Tuning a minibinder against a single-strand binding protein from Pucciniales

The starting design is a 70-residue minibinder that rests a helix and part of its sheet against the strands of its target, a member of the single-strand binding protein family from the rust fungi, Pucciniales. Every structure and every change in binding here is computed, not measured.

Target sequence: MSAPLSRGLSHTVRSSIQRNPIQTISTRNYARLTLIGNLVQDARVIERGGDKEPMVALKVATADPLGREAREAGKEPTSSFHDVLSFNAGLNKYLAEFKKGSLVHVQADVRMQPQEQNDPSNYQPAVVRLTLREINKLRNPKTE

Starting binder: HISIMSKRQFKEFVDDLRQYAEEMGEPTGMAVVPKTDDDGNPYVRIEYRDADDGTLEHVDIMVVPDDELQ

The two are predicted to dock like this:
Amino acid sequence: MSAPLSRGLSHTVRSSIQRNPIQTISTRNYARLTLIGNLVQDARVIERGGDKEPMVALKVATADPLGREAREAGKEPTSSFHDVLSFNAGLNKYLAEFKKGSLVHVQADVRMQPQEQNDPSNYQPAVVRLTLREINKLRNPKTE
Amino acid sequence: HISIMSKRQFKEFVDDLRQYAEEMGEPTGMAVVPKTDDDGNPYVRIEYRDADDGTLEHVDIMVVPDDELQ
Repeated sequence: MSAPLSRGLSHTVRSSIQRNPIQTISTRNYARLTLIGNLVQDARVIERGGDKEPMVALKVATADPLGREAREAGKEPTSSFHDVLSFNAGLNKYLAEFKKGSLVHVQADVRMQPQEQNDPSNYQPAVVRLTLREINKLRNPKTE
Repeated sequence: HISIMSKRQFKEFVDDLRQYAEEMGEPTGMAVVPKTDDDGNPYVRIEYRDADDGTLEHVDIMVVPDDELQ
């Protein structure tokens, strides 16, 4: 039963054997990113042309992990900065009031945008595109 | 702000917050307290203790259960 693995294969009806039928599972492959960090600037409302609703841009800072040597030397962690775009009109009303320093929990869809390769000796890596799915404000900014 | 979450999504949210609080260390003063309101709806209280004067502040994150989830 089961050291050997797979089952199955296949679309073939397994009449066989014993069991539970092969369950049809919707297998959507997707990429999701969770971030917890601080806004480095106020949420930016960006008007779009035509009849489109505005979008909101967020920039979230997260602390990079330190290696042991850097921690023992007392170094401060560096930060990574994440640009997250929101096209959700309902969330955007709340997002427009988010201020620099807010601590946020973000879930975003991830897409990798390939870049043109113009120089074979200088690889151009894909650019990350984050689209907001969910956000919660965990803490307001402290007084400045 | 009101989030819509299934029970599973709520647990994952609480787990994310607790992991963050642990990884940022004890000086954060951040405590993540899952709660249930009088109607049985879950929410999360995030408590912050000021290291200088001991003031306790909190933020409550309210959720609406997703009735279409199991």

On the binder's first helix, Phe13 lies against the target's His105 and Asn136, Leu17 against His105 and Leu138, and Tyr20 against Ile36 and Leu103. Binder Asp16 hydrogen bonds to target His105.

From the binder's sheet, Ile46 and Val59 pack against target Leu138, while Ile61 and a hydrogen bond from Ser3 engage target Asn136. Binder Tyr48 leans on the target's Arg139 and hydrogen bonds to the backbone of Leu138. Each candidate mutates the working design, meaning the best binder so far, and is compared with it.

Q: Is predicted binding impaired by S3L, F13Y and V59Q together?

A: Yes, badly, and the candidate has no reliable docked position. Leucine cannot make Ser3's hydrogen bond to target Asn136, tyrosine adds a hydroxyl where Phe13 meets the target, and glutamine puts a polar group where Val59 touched target Leu138. Any of these could be responsible.

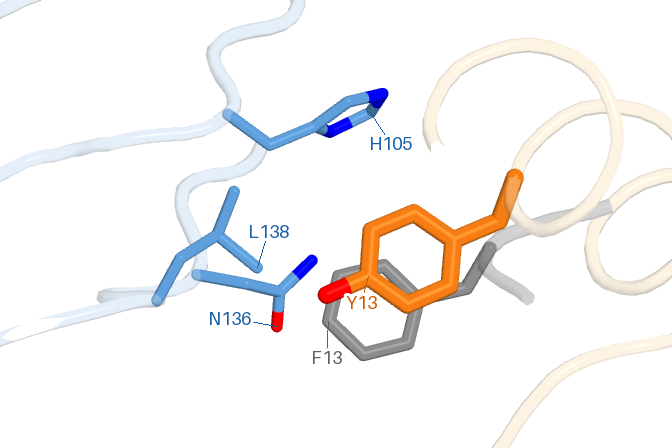
F13Y beside the target's His105, Asn136 and Leu138, with the old side chain gray, the new one orange and target residues blue. These views use one predicted model apiece and draw its polar contacts as dashes; the description keeps to bonds found in a majority of the models.

Q: Is the E26D variant predicted to be worse at binding than the working design?

A: Yes, far worse, with no dependable binding mode. Binder Glu26 sits in a loop and has no lasting contact with the target. Aspartate keeps its charge and is just one carbon shorter, so the contacts do not explain the loss.

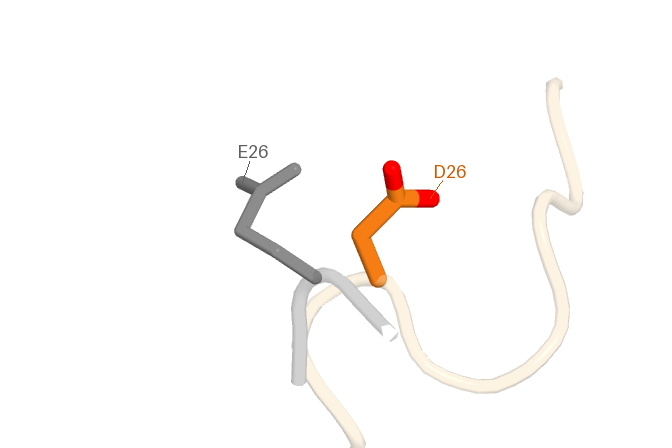
E26D in close-up, with no target residue near enough to be drawn.

Q: If F13R, L17F and Y48T were made, would modelled binding suffer?

A: Yes, severely, and the complex becomes uncertain. Arginine brings a charge to Phe13's packing site, phenylalanine adds bulk where Leu17 meets target His105 and Leu138, and threonine is probably too short to copy Tyr48's bond to the target backbone. Their effects cannot be separated.

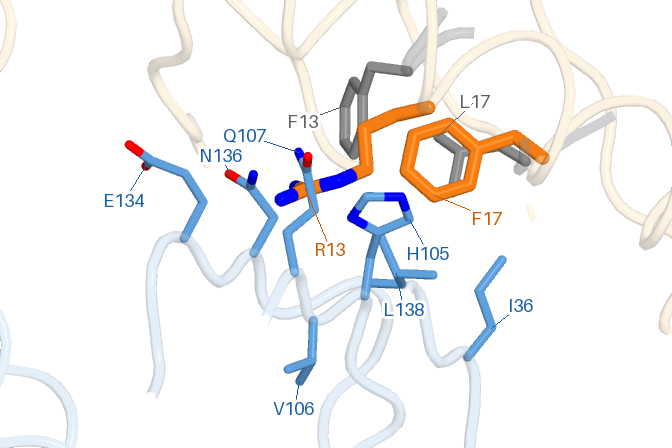
F13R and L17F overlaid on the earlier pose, among target residues including His105, Asn136 and Leu138.

Q: Does I46Y make this a weaker binder in the prediction?

A: Yes, much weaker, and it finds no clear place on the target. Ile46, on the binder's third strand, packed against target Leu138. A long ring with a polar tip may fit poorly in a space that suited a compact, branched side chain.

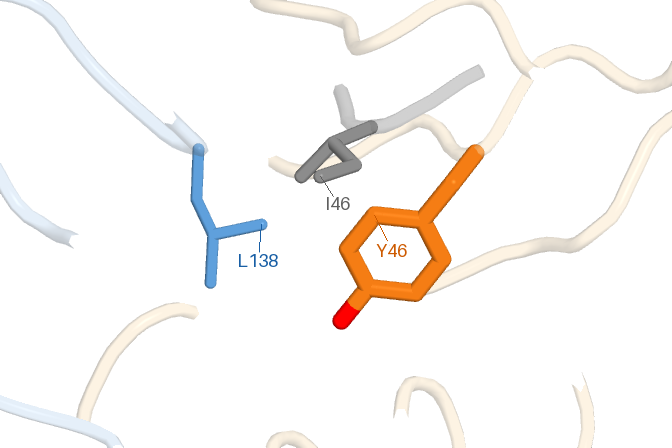
I46Y overlaid on the earlier pose, next to target Leu138.

Q: Does E57Q raise, lower or preserve expected binding?

A: It lowers it. Glu57, on the binder's fourth strand, only grazed target Arg139, and glutamine makes no steady contact. The binder shifts, losing both Ile46's packing against target Leu138 and Tyr48's bond to that residue's backbone. The negative charge may have helped position the sheet near the positive arginine.

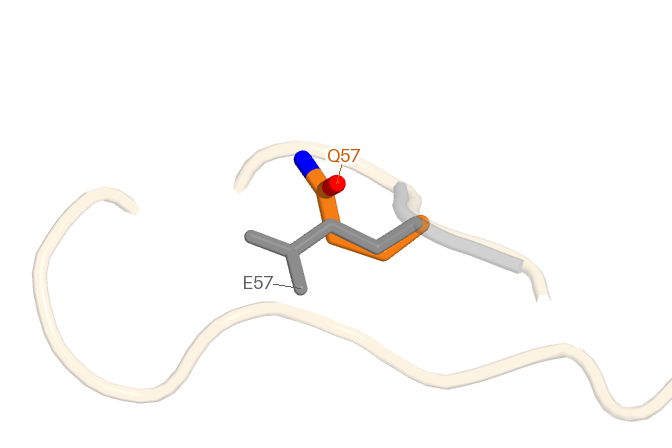
E57Q with the old binder overlaid on the new pose and no target residue close enough to show.

Q: Does the F13S variant retain, exceed or fall short of the working design's predicted binding?

A: It falls far short, with no trustworthy pose. As a lone mutation, this one says something direct about binder position 13. A small polar serine cannot cover target His105 and Asn136 as the phenyl ring did, which suggests that this broad nonpolar contact helps anchor the helix.

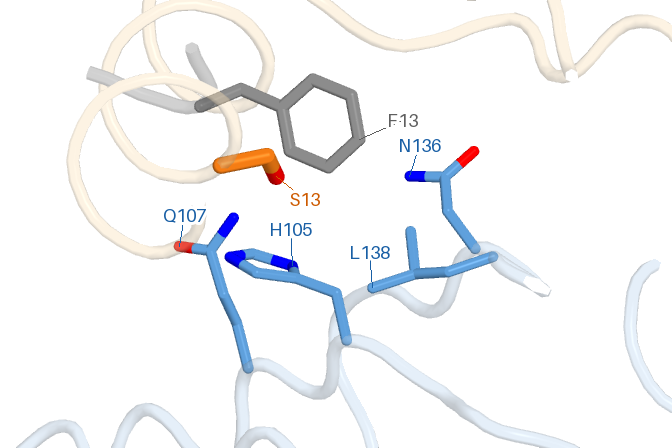
F13S overlaid on the earlier pose, facing the target's His105, Gln107, Asn136 and Leu138.

Q: Is computed binding impaired by H1D, A51P and D67G?

A: Yes, heavily, and the docking is unresolved. All three lie in binder loops. His1 brushed the target's Leu91, Tyr94 and Ile135, while Ala51 and Asp67 made no regular contact. A charge beside those largely nonpolar residues could hurt, as could a backbone altered by proline or glycine, but the contacts identify no cause.

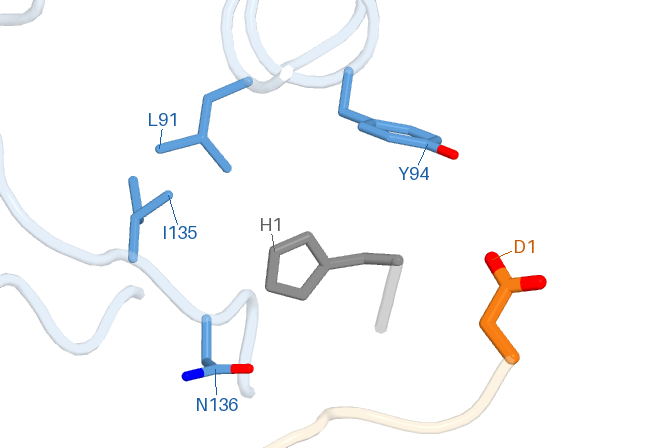
H1D overlaid on the earlier pose, near the target's Leu91, Tyr94, Ile135 and Asn136.

Q: Is the Y20V variant expected to bind worse than the working design?

A: Yes, much worse, and no convincing complex emerges. Tyr20 reached from the binder's helix to the hydrophobic pair Ile36 and Leu103 on the target. Valine is hydrophobic too, but it probably lacks the reach, and it is also less comfortable in a helix.

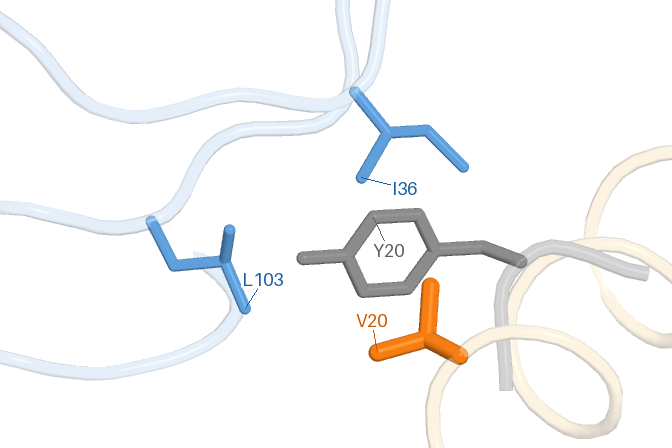
Y20V opposite the target's Ile36 and Leu103.

Q: With H1L, D16H and Y20L in place, would predicted binding suffer?

A: Yes, greatly, leaving the binder's placement in doubt. His1 had only glancing contacts, but histidine at 16 replaces the carboxylate that bonded to target His105, and leucine at 20 removes the ring over target Ile36 and Leu103. The result fits a need for that ring without isolating it.

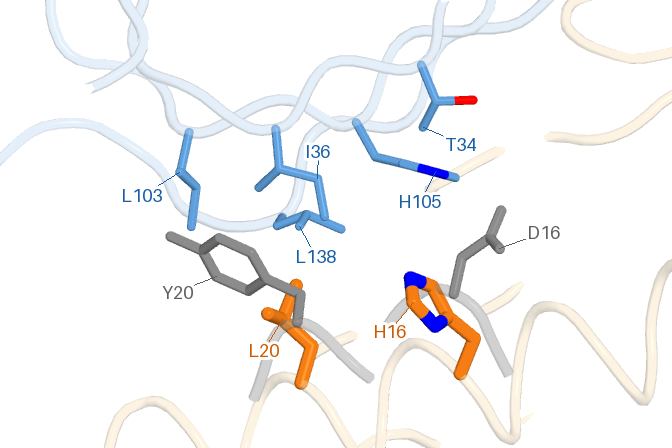
D16H and Y20L with the target's Thr34, Ile36, Leu103, His105 and Leu138.

Q: Does P27L make the design a weaker binder, as modelled?

A: No, a much stronger one, and it becomes the working design. Pro27, in a binder loop, had no stable contact with the target, whereas leucine packs against target Leu103. The binder also settles differently and gains salt bridges, from its Glu26 and Asp50 to target Arg139 and from its Asp52 to target Lys142. In exchange, binder Ile46 leaves Leu138 and Tyr48 stops leaning on Arg139.

Leucine plausibly helps twice, by covering more of the hydrophobic patch and by freeing the loop from proline's rigid backbone so that the neighboring acid can reach the arginine.

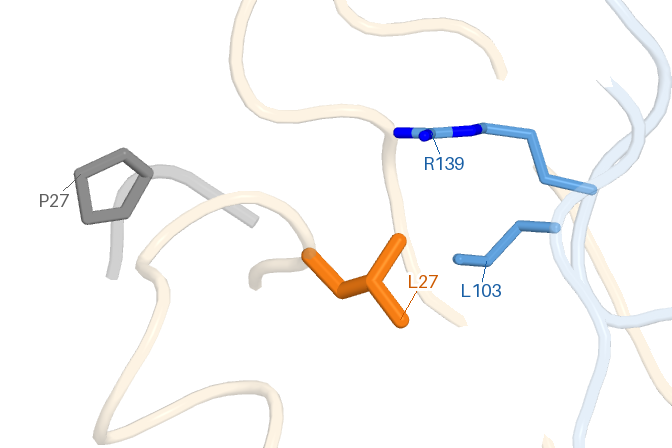
P27L near the target's Leu103 and Arg139, with the old binder overlaid on the new pose.

Q: Does E57W raise, lower or preserve predicted binding?

A: It lowers it sharply. In the working design, binder Glu57 packs against target Arg139, which tryptophan hardly reaches. The binder moves, recovering the old contacts of Ile46 with Leu138 and Tyr48 with Arg139, but losing Glu26's salt bridge, Leu27's hold on target Leu103 and Tyr48's packing against Leu138. Both glutamine and tryptophan remove the charge at 57, so an acid seems to suit this spot.

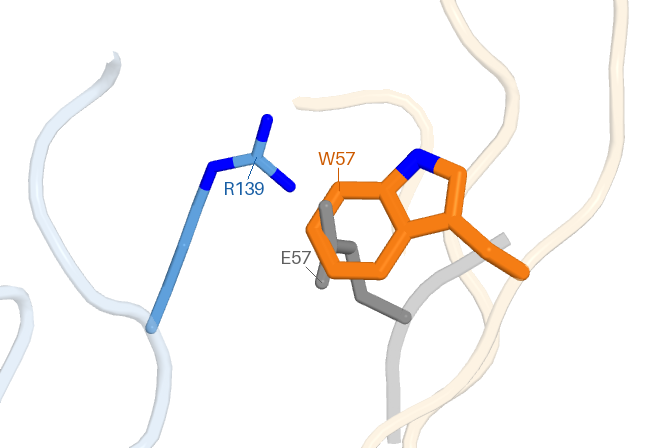
E57W beside target Arg139, with the old binder overlaid on the new pose.

Q: Does a variant with H1D, R18S and M24E retain, exceed or fall short of the working design's computed binding?

A: It falls short by a wide margin. Binder His1 now packs against target Tyr94, and aspartate keeps only a faint contact. On the helix, position 18 has no steady target contact before or after, and glutamate at 24 skims target Ala63 as methionine did. The pose shifts and binder Asp50 gains packing against target Arg139. Losing the ring against Tyr94 may matter, as may the added negative charge, but no single mutation can be blamed.

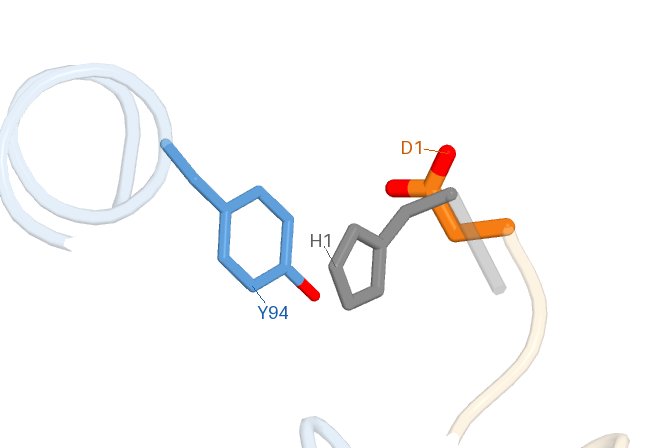
H1D next to the target's Tyr94.

Q: Is modelled binding impaired by R18Y, L27M and M30L?

A: Yes, drastically, with no settled pose. Of the three binder residues, only Leu27 had a consistent target contact, with Leu103. Flexible methionine may fill that spot less snugly, though the helix mutation at 18 or the loop mutation at 30 could instead disturb the binder's own shape.

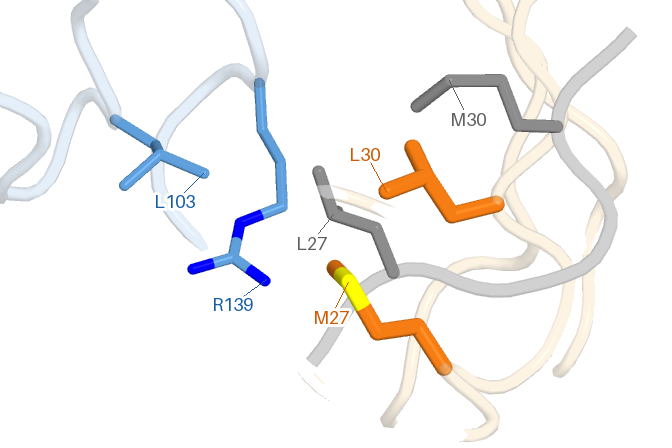
L27M and M30L overlaid on the earlier pose, with the target's Leu103 and Arg139.

Q: Is the Y48N variant a worse predicted binder than the working design?

A: Yes, far worse. Asparagine on the binder's third strand keeps the hydrogen bond to the backbone of target Leu138, but packs against Arg139 instead of Leu138. As the binder shifts, its Met30 replaces Leu27 against target Leu103, and its Thr28 gains a backbone hydrogen bond to Arg139, while the salt bridges from Glu26 and Asp50 disappear. The hydrogen bond alone appears insufficient, and the tyrosine ring probably helps set the whole arrangement.

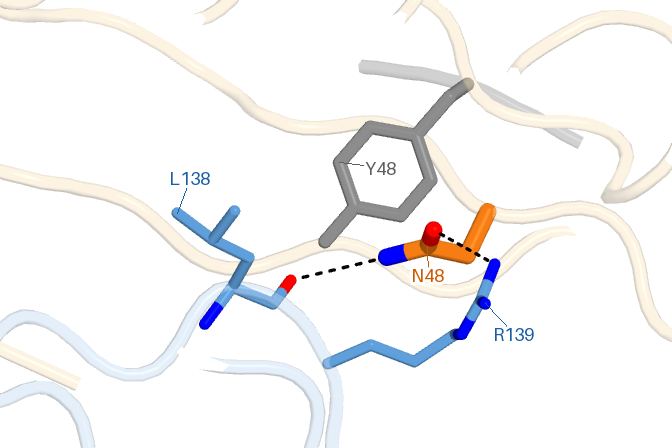
Y48N with the target's Leu138 and Arg139, the old binder overlaid on the new pose.

Q: If Y20D were made, would expected binding suffer?

A: Yes, by a lot, and the binder cannot be placed with confidence. Aspartate swaps the ring that covered target Ile36 and Leu103 for a short, charged group that is costly to bury. Together with the valine and leucine results, this points to a need for a large aromatic surface at binder position 20.

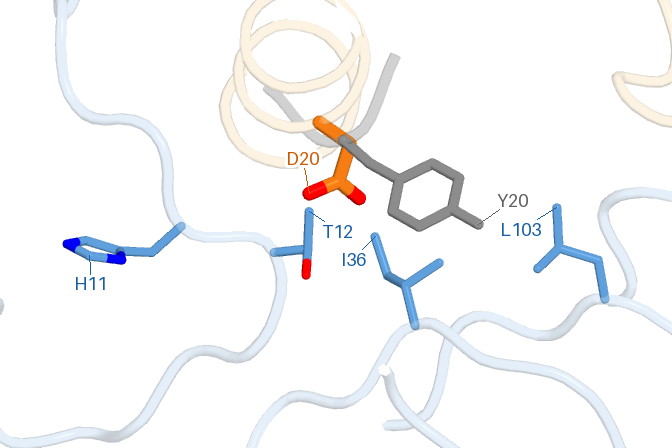
Y20D overlaid on the earlier pose, with the target's His11, Thr12, Ile36 and Leu103.

Q: Do F10E, F13L and L17G make this a weaker binder in the prediction?

A: Yes, much weaker, with no credible docked arrangement. All three are on the binder's first helix. Phe10 had no steady target contact, though it may support the fold. Leucine offers less surface than Phe13, which now spans target His105, Asn136 and Leu138. Glycine removes Leu17's contact with Leu138 and tends to loosen helices. The damage could come from any or all of them.

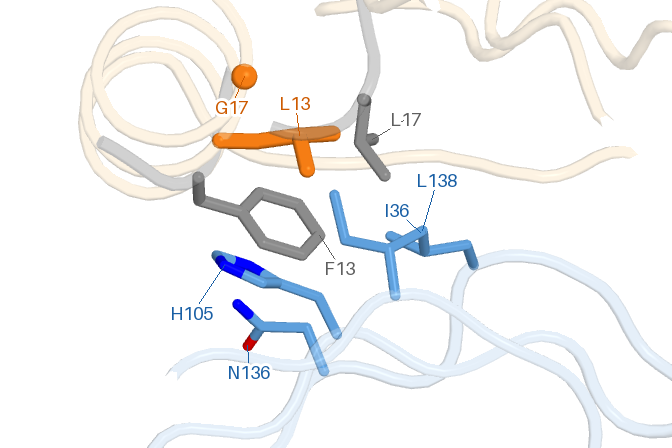
F13L and L17G facing the target's Ile36, His105, Asn136 and Leu138.

Q: Do K11R, E26D and P65D together raise, lower or preserve predicted binding?

A: They raise it, and all three join the working design. Binder position 11, in the helix, and position 65, in a loop, have no steady target contact before or after, and Asp26 keeps the salt bridge that Glu26 made with target Arg139. These contacts do not account for the gain or show which mutation provides it. E26D alone was very damaging in the starting design, where that bridge was absent, so its effect may depend on Leu27 or on the accompanying mutations.

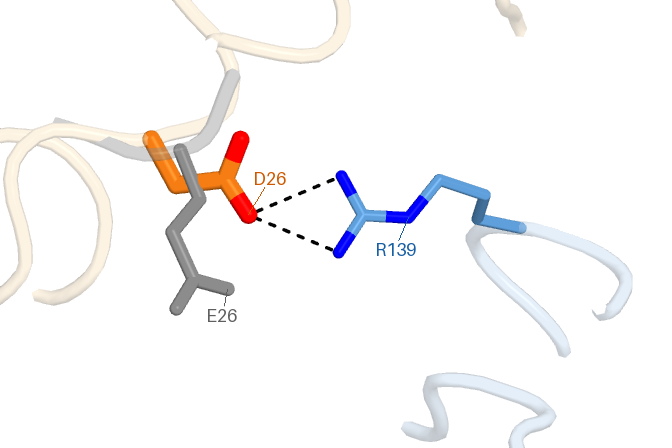
E26D beside the target's Arg139.

This last candidate is the best overall. It carries K11R, E26D, P27L and P65D, has a confidently modelled interface, and is predicted to bind far better than the starting design.

Final binder: HISIMSKRQFREFVDDLRQYAEEMGDLTGMAVVPKTDDDGNPYVRIEYRDADDGTLEHVDIMVVDDDELQ

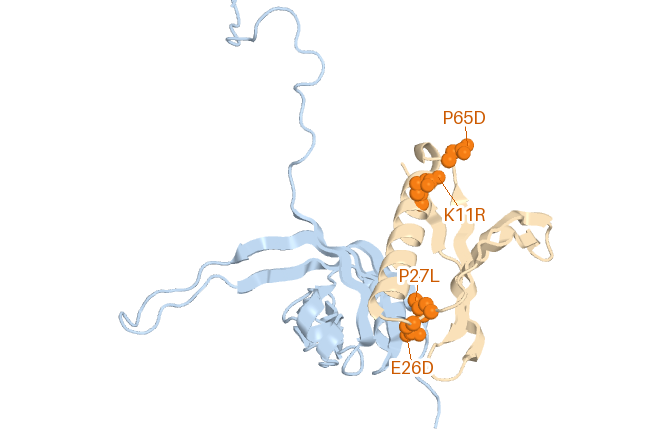
The whole final complex, with the target pale blue, the binder pale orange and side chains that differ from the start shown as orange spheres.

The predictions favor a binder that covers the hydrophobic residues on this target's strands. The clearest preferences are for aromatic rings: Phe13 over the target's His105, Asn136 and Leu138, Tyr20 over Ile36 and Leu103, and Tyr48 against Leu138, where it also bonds to the backbone. A leucine at binder position 27, packed against target Leu103, gives the largest predicted gain.

Beside that patch, the models favor acids around target Arg139, with binder Asp26 and Asp50 forming salt bridges and Glu57 packing alongside. The final model also has hydrogen bonds from binder Ser3, Gln9 and Asp16 to target Asn136, Glu134 and His105, respectively, and packing from binder His1, Leu17 and Met24 against target Tyr94, Leu138 and Ala63. None of those six was tested alone, so their importance is less certain.

The predictions argue against shrinking the aromatic anchors, putting a charge at binder position 20, removing the acid at 57 or, at least in the starting pose, placing a bulky tyrosine at 46. They also favor caution with loop residues that seem idle, since mutations there can change how the whole binder sits.